The target was a Hedgehog/Intein (Hint) domain-containing protein from Micrococcales.

Target sequence: MTLTSIIPTLRASIPDPLTTDRWPVATRPTIDDVLVGGISLRHLVALCGTPCVHVADAVRPGARGVPAPGTVTTVLVTTVTSARIVEGGRIELMTDADLDHALWSEARLIGRTSTARAVPAIVTGRTDANHLQIPADIHTGDLLAVPYPGSLSLKDVQMRHGVSPIMAEVFA

Starting nanobody, numbered sequentially along the chain: EVQLVESGGGQVETGGSLRLSCQASGSVSSIITVAWFRQRPGKEREFVATINLYFGTTTYGSSVKGRFTISRDNAKSTVYLQMNSLKPEDTAVYYCYADTYYGPSWGQGTQVTVSS

Folding the sequences together gives this model.
Amino acid sequence: MTLTSIIPTLRASIPDPLTTDRWPVATRPTIDDVLVGGISLRHLVALCGTPCVHVADAVRPGARGVPAPGTVTTVLVTTVTSARIVEGGRIELMTDADLDHALWSEARLIGRTSTARAVPAIVTGRTDANHLQIPADIHTGDLLAVPYPGSLSLKDVQMRHGVSPIMAEVFA
Amino acid sequence: EVQLVESGGGQVETGGSLRLSCQASGSVSSIITVAWFRQRPGKEREFVATINLYFGTTTYGSSVKGRFTISRDNAKSTVYLQMNSLKPEDTAVYYCYADTYYGPSWGQGTQVTVSS
């Protein structure tokens, strides 16, 4: 239950809870981080930078944290590279990850605590409507943790700068 | 388990200063981040300041930034909140809070009253 994400001035709990079945088994928020099976995502970023991925066991939908055998959830941690207010008061974000199908609606600020009201945002490079809600004070350098159903490798989320074997054939 | 005990609250005039202390005991090595929250009369708890014990990074609520400073003394297992330039709006119960590997822990609260 995320009552505080719906009505930011009425807090049901501190820290704001996560949607359990969207995140890996044994995932818990703190006021400045997300812990996945006791592993701090802030610590993970200190070791590997961003974008960074962590794969862990998935939760069965509606099962109060019970593992779903044979399935995984990945958590992406990404750095905001641009944040600007666009028409309508929404925020347009760019991050250092290139990823379709992430659960951006579940995105969670880590690395600091914010008291700002949640506002609608979009992530540049998505053609679909996003229902992303983020603190209105989001800025360049902020870290977002974002769940993804399934397995990802680091290459799946890196911005393209070089030419892959497939892309080399296209460009050549 | 972690126990948190606040001290240093009291009454002070507008423009004055107080230093709150939060002493941790028990499984103190499990503490990840310490924060201060406050509850003003008729309001829900609001964030004041945080310090991450691994990174040493701090964050402040907008209403206290520039006036309040959070710091720590690891040898004493204590986190401080230095409150300067106090205003009547700072009157509240101040709570120490810790994120630990075993879940959050709250102190009992200490009253701060700022008179005109």

Every structure and binding outcome described here was computed rather than measured.

The first mutant swapped D to E at position 99, in CDR3, and was predicted to perform far worse against the target than the starting design, which remained the parent sequence. D99 had rested against target T30 and hydrogen-bonded to the backbone of target I31, despite the nearby negative charge of target D32. The mutant could not be placed reliably. Since glutamate keeps the charge, its extra length may have spoiled the hydrogen bond.

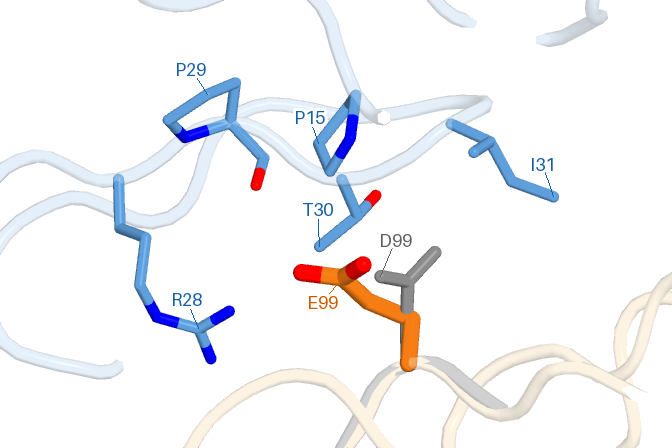
D to E at position 99 on the parent pose, with the old side chain gray, the new one orange and target residues, including T30 and I31, blue. Only one of the repeated predictions is pictured each time, with dashes for its possible hydrogen bonds; some don't hold up in repeat predictions, and the text doesn't count them.

The next mutant combined A to M at position 35 in CDR1 with Y to T at 97 and Y to W at 102 in CDR3. Their effect was to lower predicted affinity sharply. Y97 had lain against target I14 and I31, while A35 and Y102 only grazed target I31 and R28, respectively. No dependable complex emerged. Lost aromatic packing or crowding by methionine could have been responsible.

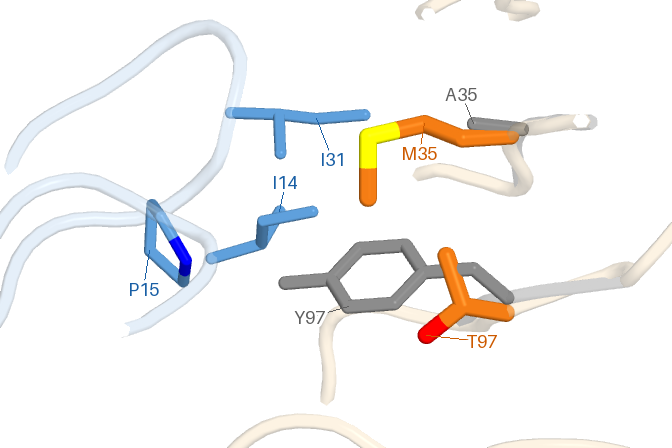
Y to T at position 97 and A to M at 35, overlaid near target I14, P15 and I31.

In the presence of N to F at position 52 and F to P at 55, both in CDR2, plus Y to W at 97, modelled binding appeared greatly diminished. N52 had hydrogen-bonded to target D32, and F55 had covered helical target residues R42, H43 and A46. The new pose was uncertain, but phenylalanine cannot supply that bond, and proline offers little of an aromatic ring's surface.

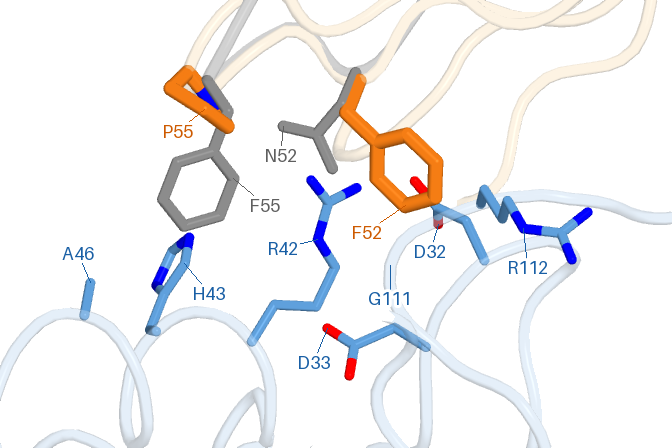
F to P at position 55 and N to F at 52, overlaid near target D32, R42, H43 and A46.

Incorporating F to L at position 55, D to E at 99 and Y to F at 101 was predicted to reduce affinity severely, leaving no credible pose. Y101 in CDR3 had bonded to target R28 through its backbone, which phenylalanine could in principle preserve. E99 had already been damaging alone, so the other swaps could not be judged.

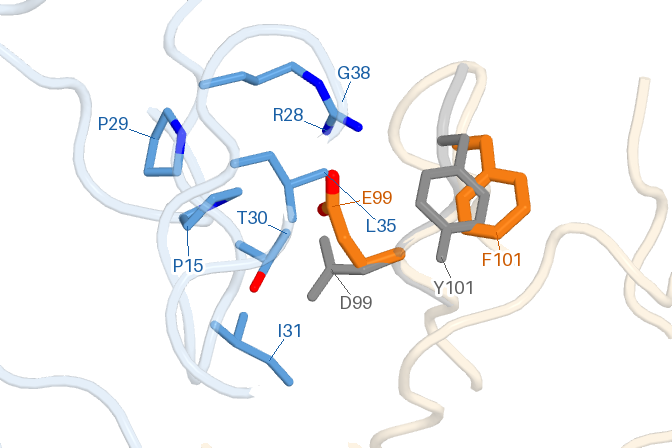
Y to F at position 101 and D to E at 99, overlaid near target R28, T30 and I31.

A mutant carrying N to W at position 52, Y to L at 54 and G to E at 103 performed far worse than the parent sequence in the predictions. Y54 in CDR2 had leaned on target H43, and G103 in CDR3 had brushed target R28. Losing the bond from N52 to target D32 was again a possible cause, though no reliable complex was available to examine.

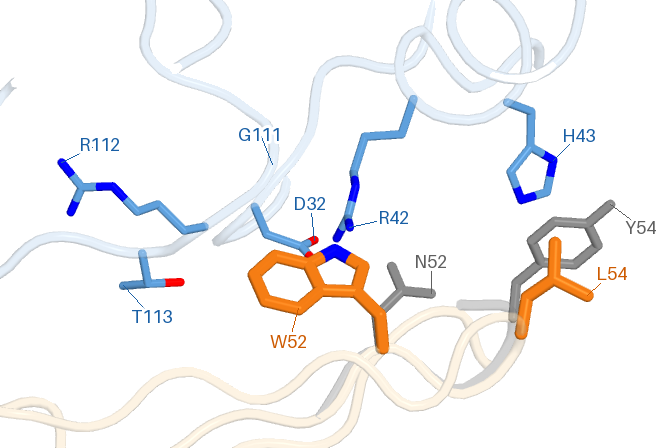
Y to L at position 54 and N to W at 52, overlaid near target D32, R42 and H43.

The effect of N to D at position 52 alone was a steep fall in predicted affinity, with no trustworthy pose. Aspartate is similar in size to asparagine but replaces a hydrogen-bond donor with a negative charge, which target D32 would probably repel.

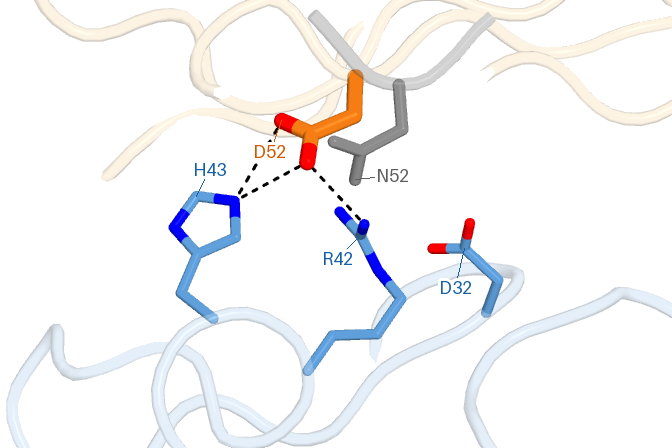
N to D at position 52, with target D32, R42 and H43.

With Y to K at position 54, computed binding appeared much weaker, and the binder's placement became uncertain. A flexible, charged lysine was presumably a poor substitute for the flat ring against target H43.

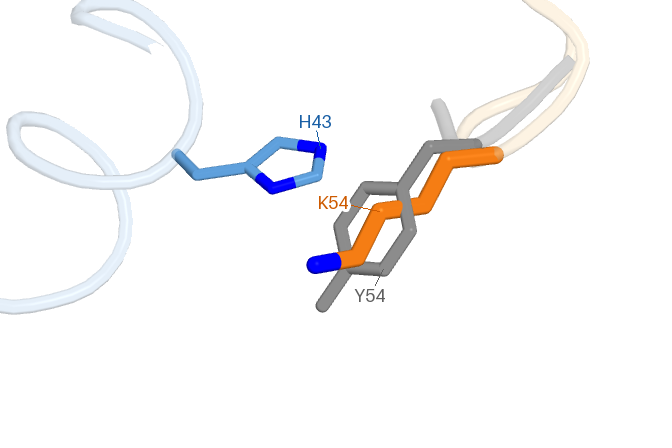
Y to K at position 54, overlaid beside target H43.

Introducing P to E at position 104, in CDR3, was predicted to cut affinity heavily. Proline had only skimmed target I14 and R28, so its contacts did not explain why the mutant lacked a settled pose. Altered loop shape or the added charge may have mattered.

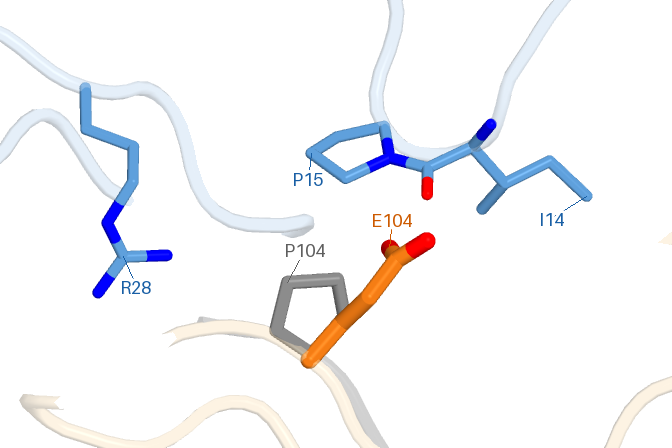
P to E at position 104, overlaid near target I14, P15 and R28.

Against the target, the mutant with D to S at position 99 was predicted to fare far worse than the parent sequence. It had no reliable pose, even though serine removed a negative charge near target D32. Taken with the glutamate result, this suggested that bonding to the backbone of target I31 depended on aspartate's particular reach.

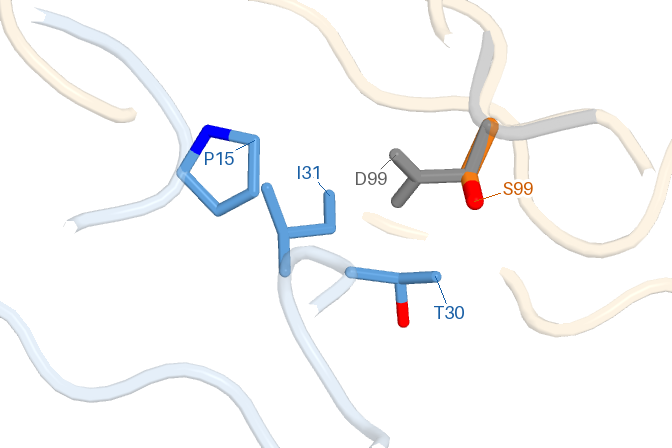
D to S at position 99, overlaid near target P15, T30 and I31.

Swapping T to E at position 57, in CDR2, left predicted affinity about unchanged, and the swap was not kept. Threonine's hydrogen bond to target R42 became a salt bridge. The cost of ordering and desolvating a long, charged side chain may have offset the attraction.

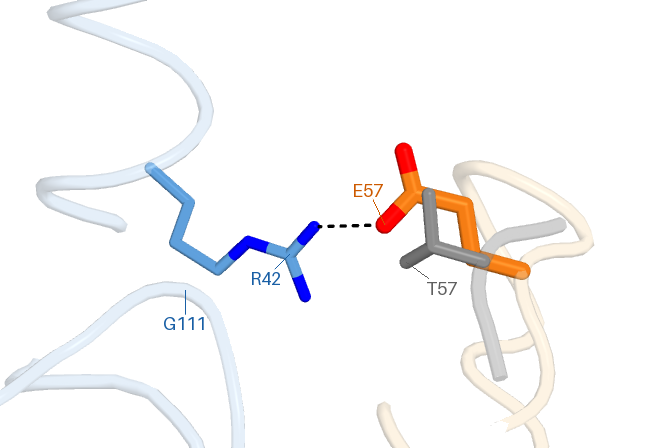
T to E at position 57, with target R42 and G111.

In the presence of T to D at position 57, modelled binding appeared enhanced, and this mutant became the parent sequence. Aspartate also replaced the hydrogen bond with a salt bridge to target R42, although it lay near the like charge of target D32. Because both acids formed the bridge, the advantage plausibly came from aspartate's shorter, less flexible side chain.

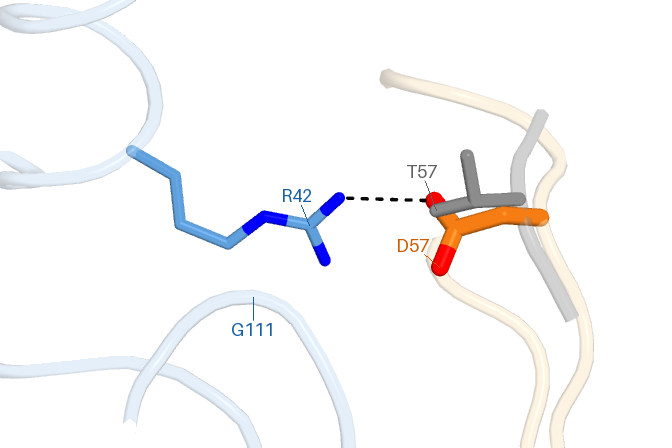
T to D at position 57, with target R42 and G111.

Incorporating I to L at position 32 and T to S at 33, both in CDR1, with P to N at 104 was predicted to boost affinity, and all three joined D57 in the parent sequence. L32 preserved the contact with target L35. S33 only grazed target I31 and D32, where threonine had pressed against both and hydrogen-bonded to D32. N104 lightly touched target I14, P15 and R28, whereas proline had made no steady contact in the preceding parent.

Elsewhere, binder R45 and Y97 lost their close contacts with target L10 and I14, respectively, and D99 no longer sat near target D32. Reduced repulsion may have helped, but the contacts did not clearly explain the gain, and no single swap could be credited.

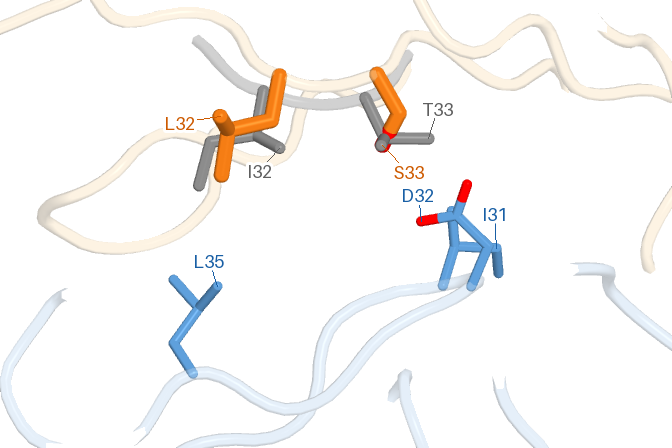
T to S at position 33 and I to L at 32, with target I31, D32 and L35.

The consequence of F to R at position 55 was a far worse predicted performance than that of the new parent sequence, with no dependable pose. Arginine removed the ring lying across target R42, H43 and A46, and probably brought an unwelcome positive charge close to R42.

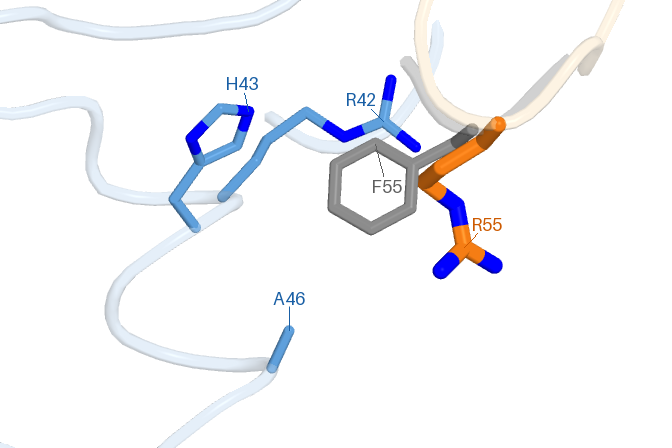
F to R at position 55, overlaid near target R42, H43 and A46.

Together, L to I at position 32, D to I at 99 and Y to W at 101 lowered predicted affinity greatly. The binder adopted a different pose, in which these positions gave up target L35, T30, I31 and R28. I32 brushed target L154, and I99 met target L47, C48 and L154. W101 lay against target L154, K155, M159 and P165, bonding backbone to backbone with K155. These largely hydrophobic contacts apparently could not replace the original arrangement.

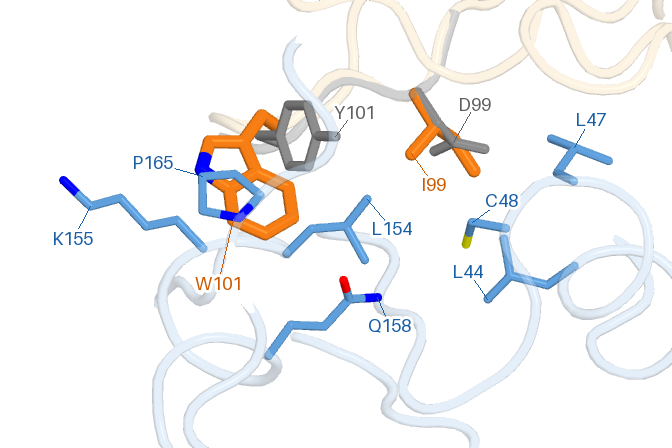
Y to W at position 101 and D to I at 99, with the old binder laid onto the new pose near target L47, C48, L154 and K155.

With V to T at position 28 in CDR1, S to T at 33 and N to E at 104, computed binding appeared strongly diminished. Binder position 28 made no steady contact before or after, T33 sat more firmly against target I31, and E104 retained only a light touch on target I14. These small changes did not explain the loss, though the earlier result with E104 alone cast suspicion on that swap.

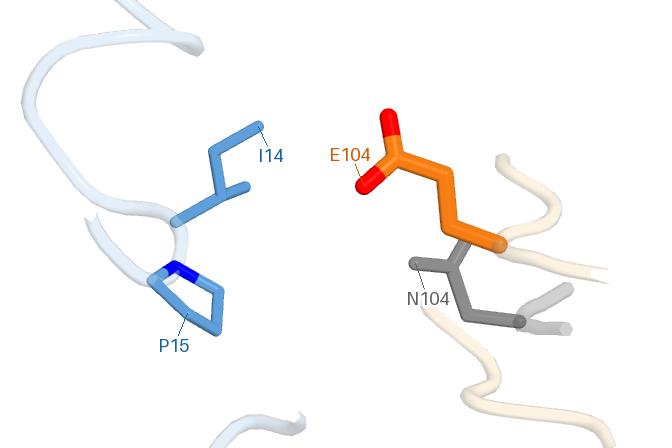
N to E at position 104, with target I14 and P15.

Incorporating L to N at position 32 was predicted to reduce affinity. Asparagine still contacted target L35, and binder S33 gained a hydrogen bond to target D32. That bond seemingly did not compensate for placing a polar amide against a hydrophobic side chain.

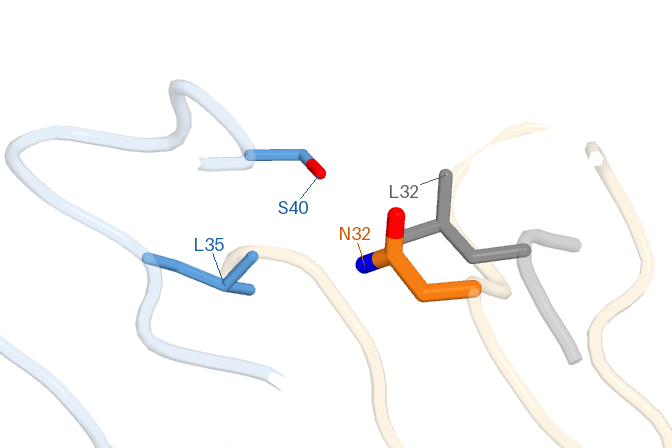
L to N at position 32, with target L35 and S40.

A mutant combining Y to G at position 97, D to N at 99 and Y to P at 101 was predicted to perform far worse than the parent sequence and could not be placed with confidence. Y97 had lightly touched target I14, P15 and I31, while D99 and Y101 had hydrogen-bonded to target I31 and R28. Glycine loosens a backbone, proline constrains it and asparagine removes aspartate's charge, so any of these could have disturbed CDR3.

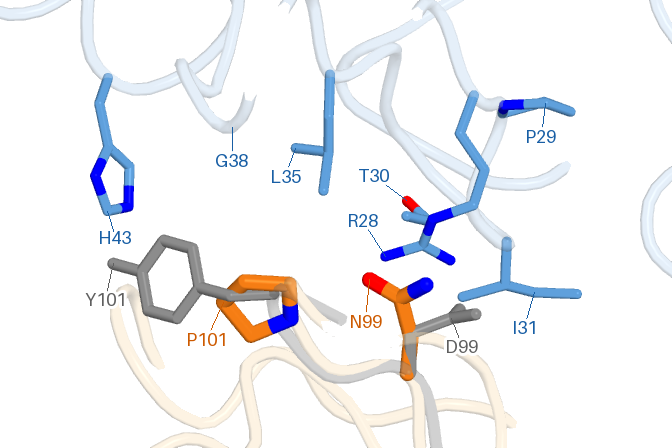
D to N at position 99 and Y to P at 101, overlaid near target R28, T30 and I31.

The best design overall carried I to L at position 32, T to S at 33, T to D at 57 and P to N at 104. It was predicted to bind far better than the starting nanobody, with a confidently modelled interface.

Final sequence: EVQLVESGGGQVETGGSLRLSCQASGSVSSILSVAWFRQRPGKEREFVATINLYFGDTTYGSSVKGRFTISRDNAKSTVYLQMNSLKPEDTAVYYCYADTYYGNSWGQGTQVTVSS

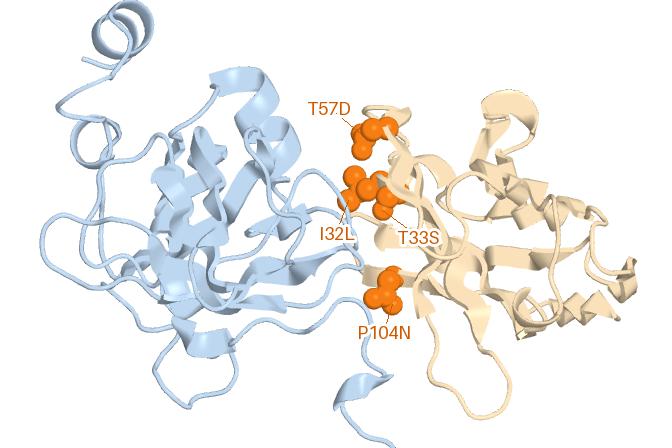
The final complex, with the target pale blue, the binder pale orange and side chains that differ from the start as orange spheres.

For this target, the predictions favored a CDR2 with a hydrogen-bond donor, N52, facing target D32, aromatic Y54 and F55 against the target helix around H43, and a short acid, D57, paired with target R42. In CDR3 they favored aspartate at 99 for the backbone of target I31, alongside backbone bonds from T100 and Y101 to target R28. In CDR1, a hydrophobic residue at 32 suited target L35, although the gain from L32, S33 and N104 was seen only as a set. Binder F37, F47, T59 and W106, which were never varied, completed the interface against target I14, I31, T113 and T115. The predictions argued against acids at binder positions 52 and 104, positive charges in place of the rings at 54 and 55, a polar amide at 32, and replacing D99 even with glutamate.